# Side-chain changes in a nanobody designed against aspartate 1-decarboxylase

The starting design is a nanobody (VHH) of 116 residues that sits across strands and loops of its target, aspartate 1-decarboxylase, using all three CDRs and part of its framework. All structures and outcomes below are computed predictions, with no laboratory measurement behind them.

Target sequence: MHLRLLKSKLHKATVTETVLDYHGSVTIDEDLMEAVGLLASEVVTIANLSTGQRAETYVIRGQRGSGIIGLNGAVARLAEPGDRIIVFSYAFLTPDEVASHQPRVAILDEHNAVVERWEEPSVS

Starting design: QVQLQESGGGLVQAGGSLRLSCAASGNTFSIRLMGWYRQAPGKEREFVAGIAKDWINYADSVKGRFTISRDNAKNTVYLQMNSLKPEDTAVYYCAAWDIAEAEDYWGQGTQVTVSS

Modelled complex:
Amino acid sequence: MHLRLLKSKLHKATVTETVLDYHGSVTIDEDLMEAVGLLASEVVTIANLSTGQRAETYVIRGQRGSGIIGLNGAVARLAEPGDRIIVFSYAFLTPDEVASHQPRVAILDEHNAVVERWEEPSVS
Amino acid sequence: QVQLQESGGGLVQAGGSLRLSCAASGNTFSIRLMGWYRQAPGKEREFVAGIAKDWINYADSVKGRFTISRDNAKNTVYLQMNSLKPEDTAVYYCAAWDIAEAEDYWGQGTQVTVSS
């Protein structure tokens, strides 16, 4: 049996650009990827805080320290630059792995600087 | 291939101003982000300012003093540095990020020295 648990989350990320005519992806500042453990090509869910709409895409690396969060391809229609979104991914874990699992969460300000980090225990 | 050429560095007194320029040449079609980084002796290279189509960002240490801008017709990015402090002394590097290659390009760097 495998359970689907939160692995990584960027909370309240600000969309910095949208590029409709490109391959579907999300560009994420490499420092932000490292802060929450996102990998290049990892599939993530994008949720728009203003509309509640969601889409899946994969991560590409953005320039380190820049604060870039870019929506590319069809997912670019999900948001406008300046919108606040959530970027998150899940891990598939066996029950034995759940006890040691610690999802990584970062809360961002309007410039995509990390203002809070925390790890939510999956079990008590 | 993208080539970046910085200019505008030099020696300036504290409180003074400098304007850095970075001209991009070559195959710039896929460049989505350009910016400035700096490296002081014995320190890691740090982000200073970046500019994309609809996004401008600054490091906290330079907010309100530095302004990044661009001239898309010339593929040139500028960094206006006002109210300079001795702590701003560093080699300043222009950088460009290419979405197609997921790679960074770097200029050779230009020295900025702020005397007290």

Numbering is sequential along each chain and follows no antibody scheme. Binder Leu33 in CDR1 rests against target Gln63 and Ile68, while framework residues Tyr37 and Phe47 cover the target loop from Gln63 to Ser66. In CDR2, Asp54 meets target Pro81, Trp55 lies against target Thr16 and His111, and Asn57 hydrogen-bonds to the backbone of target Ser66. In CDR3, Trp97 covers target Thr27 and Ile60 through Gln63, and Ile99 reaches target Tyr22 and Ile60.

Each mutant is made from, and compared with, the current lead, meaning the best design so far. Changes are always in the binder.

## 1. Isoleucine 99 to arginine, aspartate 104 to serine

Binder Ile99 lies against target Tyr22 and Ile60 and bonds to that tyrosine through its backbone, while binder Asp104 only grazes target Gln63. Once these changes are in the sequence, predicted affinity is far lower, and the starting design remains the current lead.

The mutant has no reliable placement on the target. A long, charged arginine may suit the nonpolar patch poorly, but its effect cannot be separated from that of the serine.

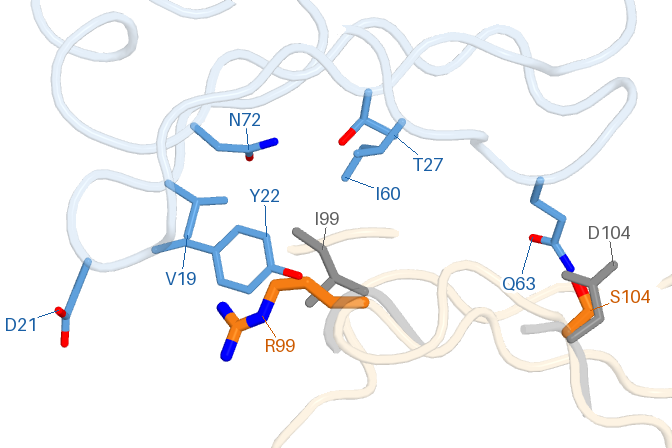
Isoleucine 99 to arginine and aspartate 104 to serine near target Tyr22, Ile60 and Gln63, with old side chains in gray, new ones in orange and target residues in blue. Dashes in these pictures mark polar contacts in a single prediction; the text goes by what most predictions agree on, which may be fewer bonds.

## 2. Leucine 33 to isoleucine, aspartate 54 to proline, aspartate 104 to asparagine

Binder Leu33 touches target Gln63 and Ile68, Asp54 meets target Pro81, and Asp104 brushes target Gln63. In the prediction, this mutant looks like a large step backward, and it is set aside.

Its binding geometry is too uncertain to yield contacts. Proline may distort CDR2, or the branching of isoleucine close to the backbone may spoil the fit of CDR1.

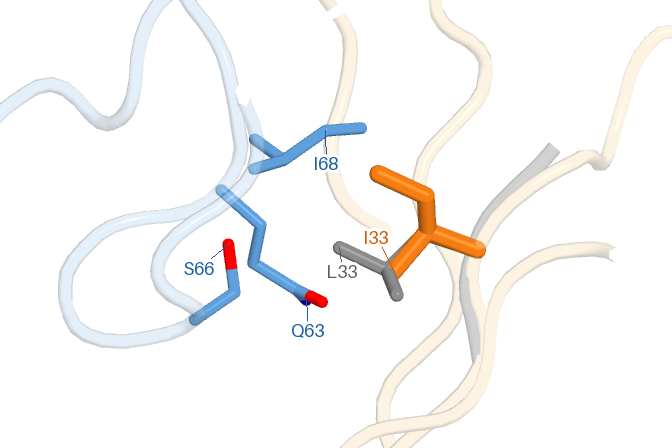
Leucine 33 to isoleucine, overlaid on the earlier design's pose, with target Gln63, Ser66 and Ile68.

## 3. Aspartate 54 to leucine, isoleucine 99 to leucine

Binder Asp54 sits against target Pro81, and Ile99 against target Tyr22 and Ile60. This variant is predicted to perform far better against the target than the current lead, and both changes are carried forward.

Leu54 keeps the contact with target Pro81, whose nonpolar ring plausibly prefers a hydrocarbon neighbor to a carboxylate. Leu99 retains both the packing and the backbone bond with target Tyr22, and trades target Ile60 for Val19 and Asn72. Elsewhere, binder Leu33 reaches target Ser66, Trp55 reaches target Gly67, and Asp104 hydrogen-bonds to target Gln63. The whole interface seems to seat more closely, though neither change can be credited alone.

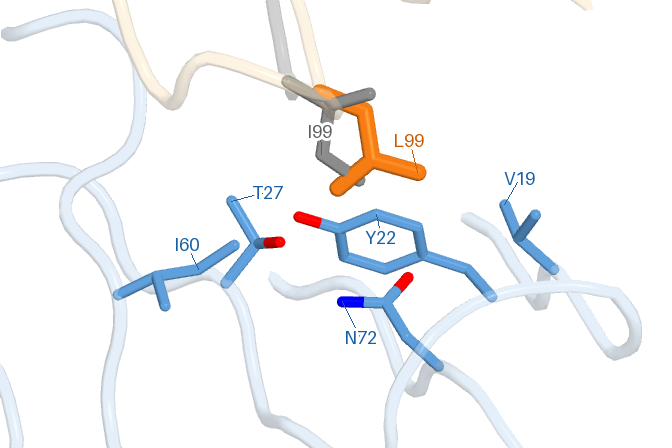
Isoleucine 99 to leucine among target Val19, Tyr22, Ile60 and Asn72.

## 4. Arginine 32 to asparagine, leucine 99 to isoleucine

Binder Arg32 forms a salt bridge with target Glu17, and Leu99 touches target Val19, Tyr22 and Asn72. The direction of predicted binding is sharply downward, so the current lead stands.

Asn32 offers target Glu17 a neutral hydrogen bond in place of the charge pair. Ile99 loses target Val19 and the backbone bond to target Tyr22, and binder Leu33 slips off target Ser66. The result is consistent with a preference for leucine at binder position 99, but the missing salt bridge may matter as much.

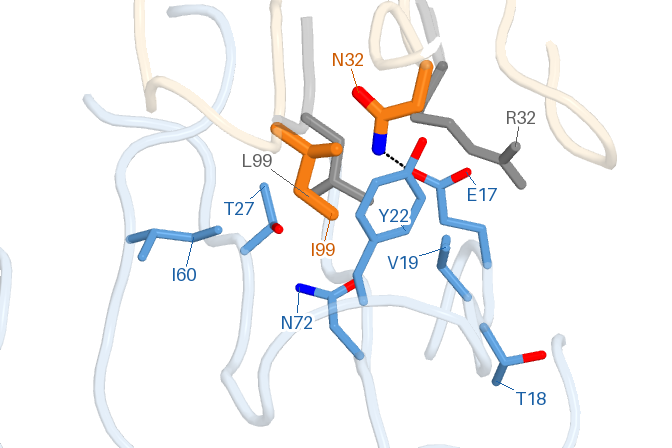
Leucine 99 to isoleucine and arginine 32 to asparagine, with target Glu17, Val19, Tyr22 and Asn72.

## 5. Arginine 32 to asparagine, leucine 33 to threonine

Binder Arg32 pairs with target Glu17, and Leu33 rests on target Gln63, Ser66 and Ile68. Introducing these changes greatly decreases the computed affinity, and neither is kept.

No dependable complex emerges. Removing a positive charge while making its neighbor shorter and more polar probably weakens the hold of CDR1.

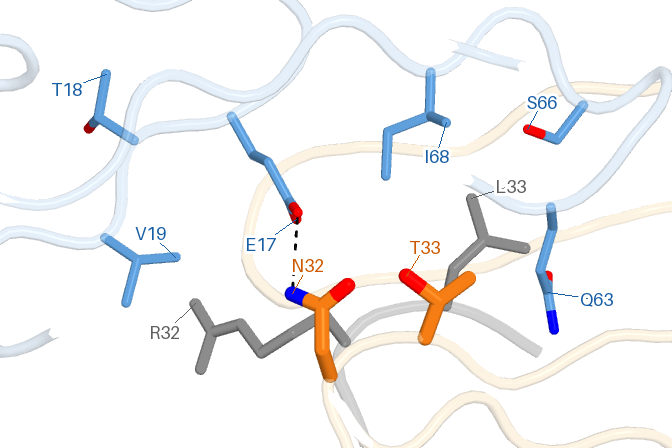
Leucine 33 to threonine and arginine 32 to asparagine, with target Glu17, Gln63, Ser66 and Ile68.

## 6. Leucine 54 to tyrosine, glutamate 103 to aspartate

Binder Leu54 touches target Pro81, whereas binder Glu103 has no consistent partner. With both changes in the sequence, expected affinity is higher, and this mutant becomes the current lead.

Tyr54 stays on target Pro81, and binder Trp55 gains target Asn112. Binder Asp103 makes no lasting contact either. Aromatic rings often stack well against proline, which makes the tyrosine the likelier contributor, although it is not tested alone.

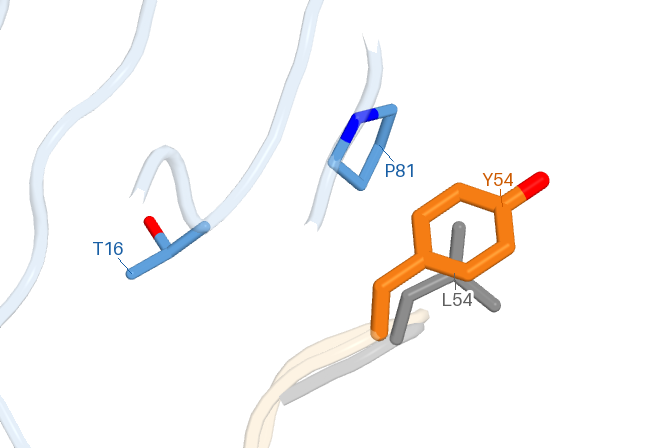
Leucine 54 to tyrosine beside target Thr16 and Pro81.

## 7. Glycine 35 to asparagine, asparagine 57 to glutamine

Binder Gly35 scarcely reaches target Gln63, while Asn57 lies against target Ser66 and bonds to its backbone. As modelled, the mutant looks about even with the current lead, which is retained.

Asn35 hydrogen-bonds to target Gln63. Gln57 still touches target Ser66 but bonds instead to the backbone of target His111, and binder Trp55 gains target Thr14. However, binder Tyr37 loses its packing against target Gln63, and Trp97 loses target Ile60 and its bond to the backbone of target Arg61. The gains and losses appear to cancel.

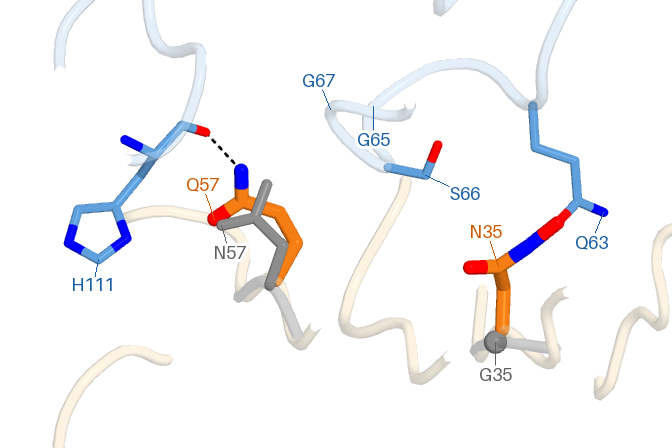
Asparagine 57 to glutamine and glycine 35 to asparagine, with target Gln63, Ser66 and His111.

## 8. Arginine 32 to lysine, leucine 99 to methionine

Binder Arg32 lies against target Glu17 in a salt bridge, and Leu99 fits among target Val19, Tyr22 and Asn72. Against the target, this variant is predicted to perform far worse than the current lead, and it is dropped.

Its position on the target is unresolved. Both changes look conservative, but lysine lacks the flat guanidinium group of arginine, and methionine is longer and more flexible than leucine. Preserving charge and hydrophobicity may not be enough when shape changes.

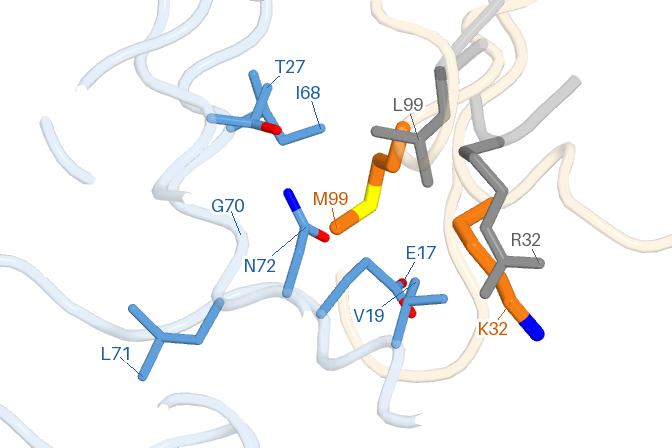
Leucine 99 to methionine and arginine 32 to lysine, with target Glu17, Val19 and Asn72.

## 9. Alanine 95 to serine, tryptophan 97 to phenylalanine, aspartate 103 to tyrosine

Binder Ala95 grazes target Gln63. Trp97 covers target Thr27, Ile60 through Gln63, and Ile68, and bonds to the backbone of target Arg61. Binder Asp103 has no regular contact. Predicted binding moves upward, and all three changes pass into the current lead.

Ser95 hydrogen-bonds to target Gln63, Phe97 keeps most of the aromatic packing without the hydrogen bond, and Tyr103 just brushes target Arg61. Nearby, the backbones of binder Ala100 and Ala102 bond to target Tyr22 and Arg61, respectively, and Asp104 forms a salt bridge with that arginine. In exchange, binder residues 97 and 102 lose target Ile60, Leu33 loses target Gln63, and Trp55 loses target Asn112. CDR3 seems to settle into a better polar network, which cannot be assigned to any one change.

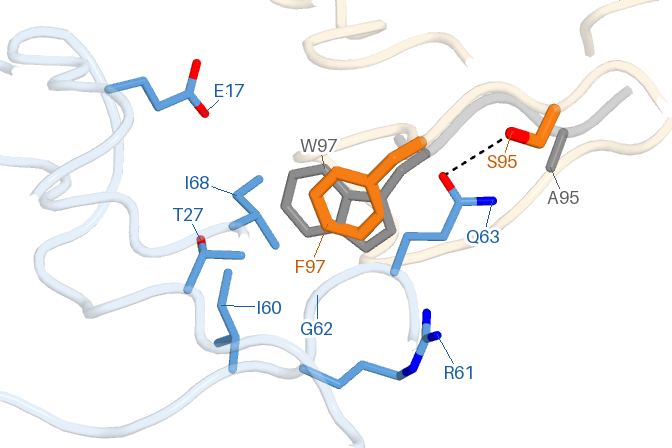
Tryptophan 97 to phenylalanine and alanine 95 to serine, with target Thr27, Arg61, Gln63 and Ile68.

## 10. Leucine 33 to valine, aspartate 104 to glycine

Binder Leu33 touches target Ile68, while Asp104 pairs with target Arg61 and leans on target Gln63. Introducing these changes into the binder sharply reduces its predicted affinity, and the current lead is unchanged.

No trustworthy arrangement is found. Glycine cannot form the salt bridge and may loosen CDR3, and valine may be too short to reach target Ile68.

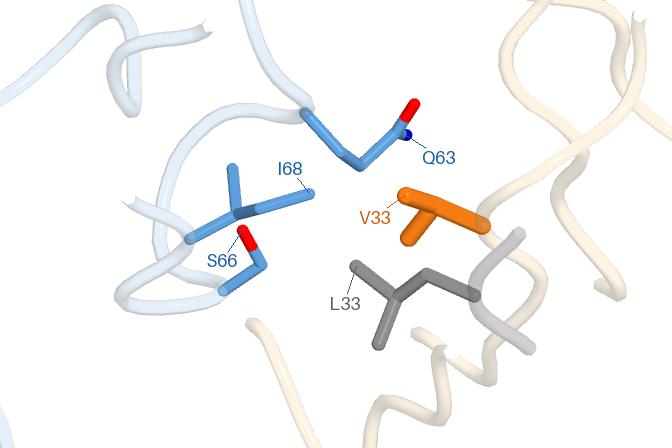
Leucine 33 to valine near target Gln63, Ser66 and Ile68.

## 11. Asparagine 57 to aspartate, serine 95 to lysine, alanine 102 to leucine

All three binder residues make hydrogen bonds: Asn57 to the backbone of target Ser66, Ser95 to target Gln63, and Ala102, through its own backbone, to target Arg61. Once the changes are in place, modelled affinity is far lower, and none is retained.

The complex is too uncertain to reveal a cause. Lysine and leucine may crowd sites that held small residues, and aspartate lacks the hydrogen-bond donor of the asparagine side chain.

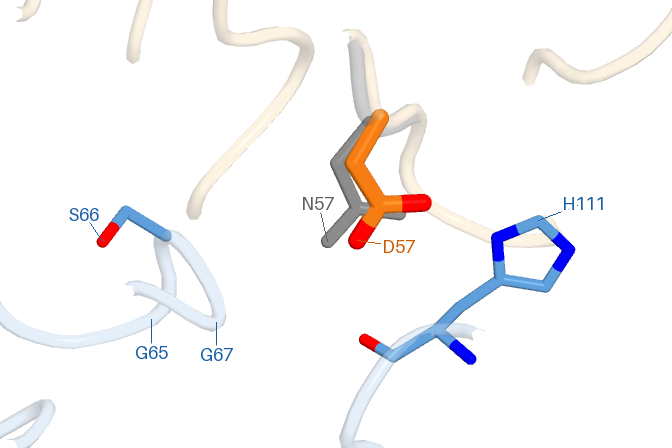
Asparagine 57 to aspartate, overlaid on the earlier design's pose, with target Gly65, Ser66, Gly67 and His111.

## 12. Tyrosine 54 to methionine, aspartate 104 to serine

Binder Tyr54 rests on target Pro81, and Asp104 engages target Arg61 and Gln63. The mutant looks like a major setback for predicted binding and is not carried forward.

Met54 still touches target Pro81, and Ser104 hydrogen-bonds to target Gln63, but the salt bridge is gone. Binder Trp55, Phe97 and Leu99 also lose target Gly67, Ile68 and Asn72, respectively. Removing the charge pair, the aromatic ring or both appears to loosen packing well beyond the changed sites.

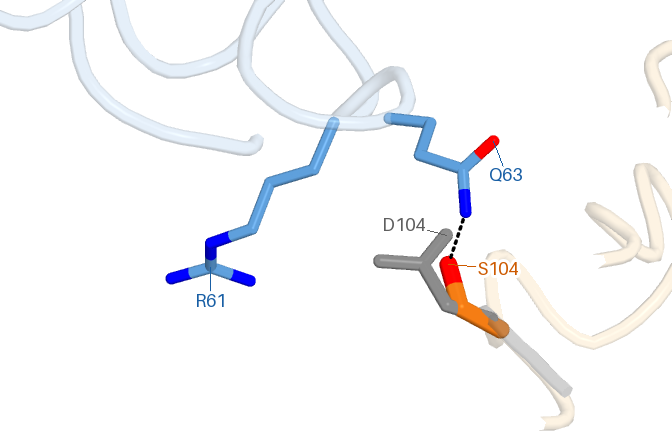
Aspartate 104 to serine beside target Arg61 and Gln63.

## 13. Asparagine 57 to threonine, leucine 99 to tyrosine

Binder Asn57 bonds to the backbone of target Ser66, and Leu99 contacts target Val19, Tyr22 and Asn72. In the prediction, this variant performs far worse against the target than the current lead, which stays.

Thr57 touches target Ser66 without the hydrogen bond. Tyr99 keeps target Val19 and Tyr22 but loses target Asn72 and the backbone bond. Binder Trp55 regains target Asn112, and Asp104 swaps packing for a hydrogen bond at target Gln63. The likely costs are a threonine too short to bond and a tyrosine too bulky to sit as leucine does.

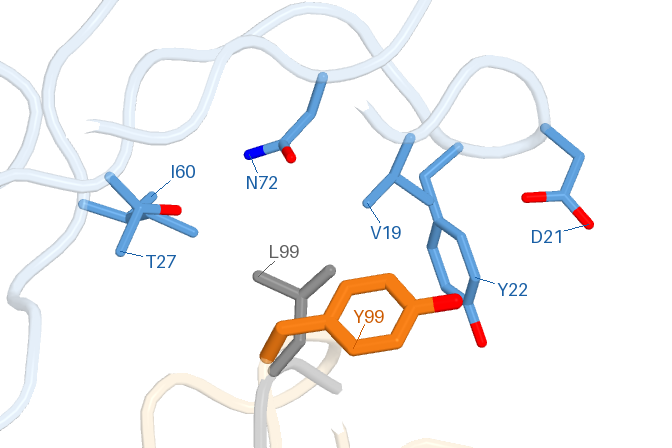
Leucine 99 to tyrosine among target Val19, Tyr22, Ile60 and Asn72.

## 14. Tyrosine 54 to glutamine, serine 95 to asparagine

Binder Tyr54 lies on target Pro81, and Ser95 hydrogen-bonds to target Gln63. The direction of computed binding is steeply downward, and both changes are discarded.

Gln54 and Asn95 preserve those same interactions, so the direct contacts do not explain the result. Binder Leu33 regains target Gln63, but Phe97 loses target Arg61 and Ile68, and Asp104 no longer rests on target Gln63. The larger asparagine may displace CDR3, and glutamine may cover the proline less well than a ring does.

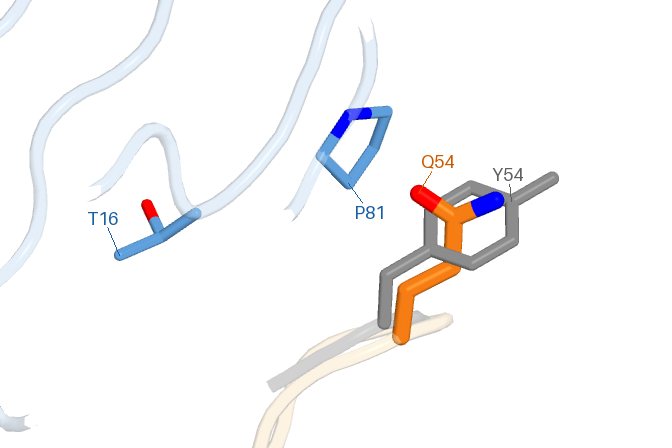
Tyrosine 54 to glutamine beside target Thr16 and Pro81.

## 15. Tryptophan 55 to serine, phenylalanine 97 to aspartate

Binder Trp55 touches target Thr16, Gly67 and His111 and bonds to the backbone of target Ser66. Phe97 spans target Thr27, Arg61 through Gln63, and Ile68. Introducing the two changes greatly lowers expected affinity, so the current lead is kept.

The mutant cannot be placed with confidence. Replacing two broad aromatic side chains with small polar ones probably removes much of the buried surface, though the share of each is unknown.

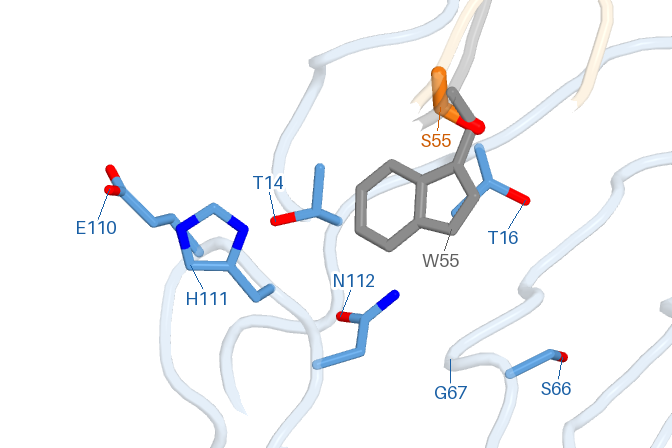
Tryptophan 55 to serine, overlaid on the earlier design's pose, with target Thr16, Ser66, Gly67 and His111.

## 16. Leucine 33 to phenylalanine, leucine 99 to serine, tyrosine 103 to isoleucine

Binder Leu33 meets target Ile68, Leu99 sits among target Val19, Tyr22 and Asn72, and Tyr103 skims target Arg61. With these changes in the sequence, predicted affinity is lower, and the mutant is not adopted.

Phe33 touches target Ser66 and Ile68, Ser99 only grazes target Tyr22 and Ile60, and binder Ile103 has no stable partner. Binder Asp104 loses its packing on target Gln63. Meanwhile, Trp55 gains target Asn112, and Asn57 adds contact with target Ser66 and a bond to the backbone of target Gly65. Losing the leucine's packing is the likely cost, perhaps softened by the gains in CDR1 and CDR2.

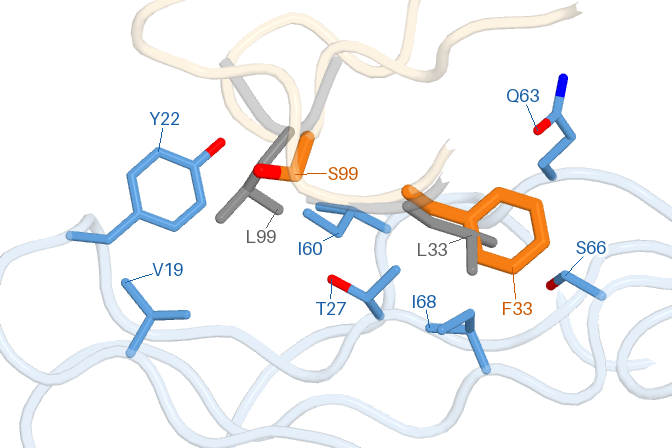
Leucine 99 to serine and leucine 33 to phenylalanine, with target Tyr22, Ile60, Ser66 and Ile68.

## 17. Arginine 32 to asparagine, leucine 33 to arginine, serine 95 to proline

Binder Arg32 lies against target Glu17, Leu33 touches target Ile68, and Ser95 bonds to target Gln63. As modelled, the mutant looks like a long step backward, and the current lead stands.

No credible binding mode is obtained. Plausible costs include a lost charge near target Glu17, a new charge beside the nonpolar target Ile68, and a proline that removes a hydroxyl and constrains the base of CDR3.

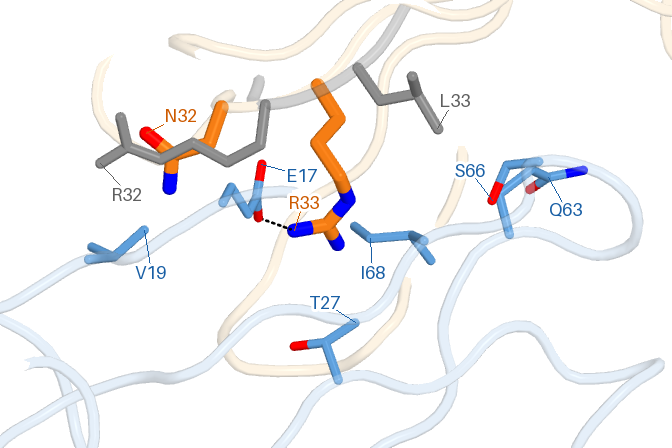
Leucine 33 to arginine and arginine 32 to asparagine, with target Glu17, Gln63, Ser66 and Ile68.

## The final design

The best design is mutant 9, which includes the gains of mutants 3 and 6. Its interface is modelled with confidence, and it is predicted to bind far better than the starting design. The net changes are aspartate 54 to tyrosine, alanine 95 to serine, tryptophan 97 to phenylalanine, isoleucine 99 to leucine and glutamate 103 to tyrosine.

Final sequence: QVQLQESGGGLVQAGGSLRLSCAASGNTFSIRLMGWYRQAPGKEREFVAGIAKYWINYADSVKGRFTISRDNAKNTVYLQMNSLKPEDTAVYYCSAFDLAEAYDYWGQGTQVTVSS

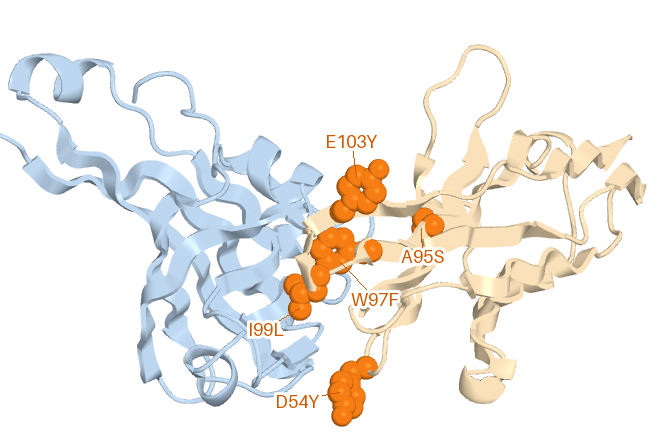
The whole final complex, with the target in pale blue, the binder in pale orange and the side chains that differ from the start as orange spheres.

## What this target wants from a binder

The predictions favor closely fitted aromatic and aliphatic side chains: Phe97 over target Thr27, Arg61 through Gln63, and Ile68; Trp55 against target Thr16, Gly67 and His111; Tyr54 on target Pro81; Leu33 on target Ile68; and Leu99 among target Val19, Tyr22 and Asn72. Binder Tyr37 and Phe47, which are never varied, cover the target loop from Gln63 to Ser66.

Around this packing, they favor matched polar partners: Arg32 beside target Glu17, Asp104 paired with target Arg61, Asn57 bonded to the backbone of target Ser66, and a small Ser95 bonded to target Gln63. The CDR3 backbone adds bonds to target Tyr22 and Arg61, while binder position 103 makes little direct contact.

Because every mutant combines changes, each preference is an inference. Taken together, the predictions argue against removing the aromatic rings at binder positions 54, 55 and 97, replacing Arg32 or Asp104, putting charged or beta-branched residues at 33, enlarging Ser95, or exchanging Leu99 even for a close relative. They favor added contacts only where the existing packing and charge pairs largely survive.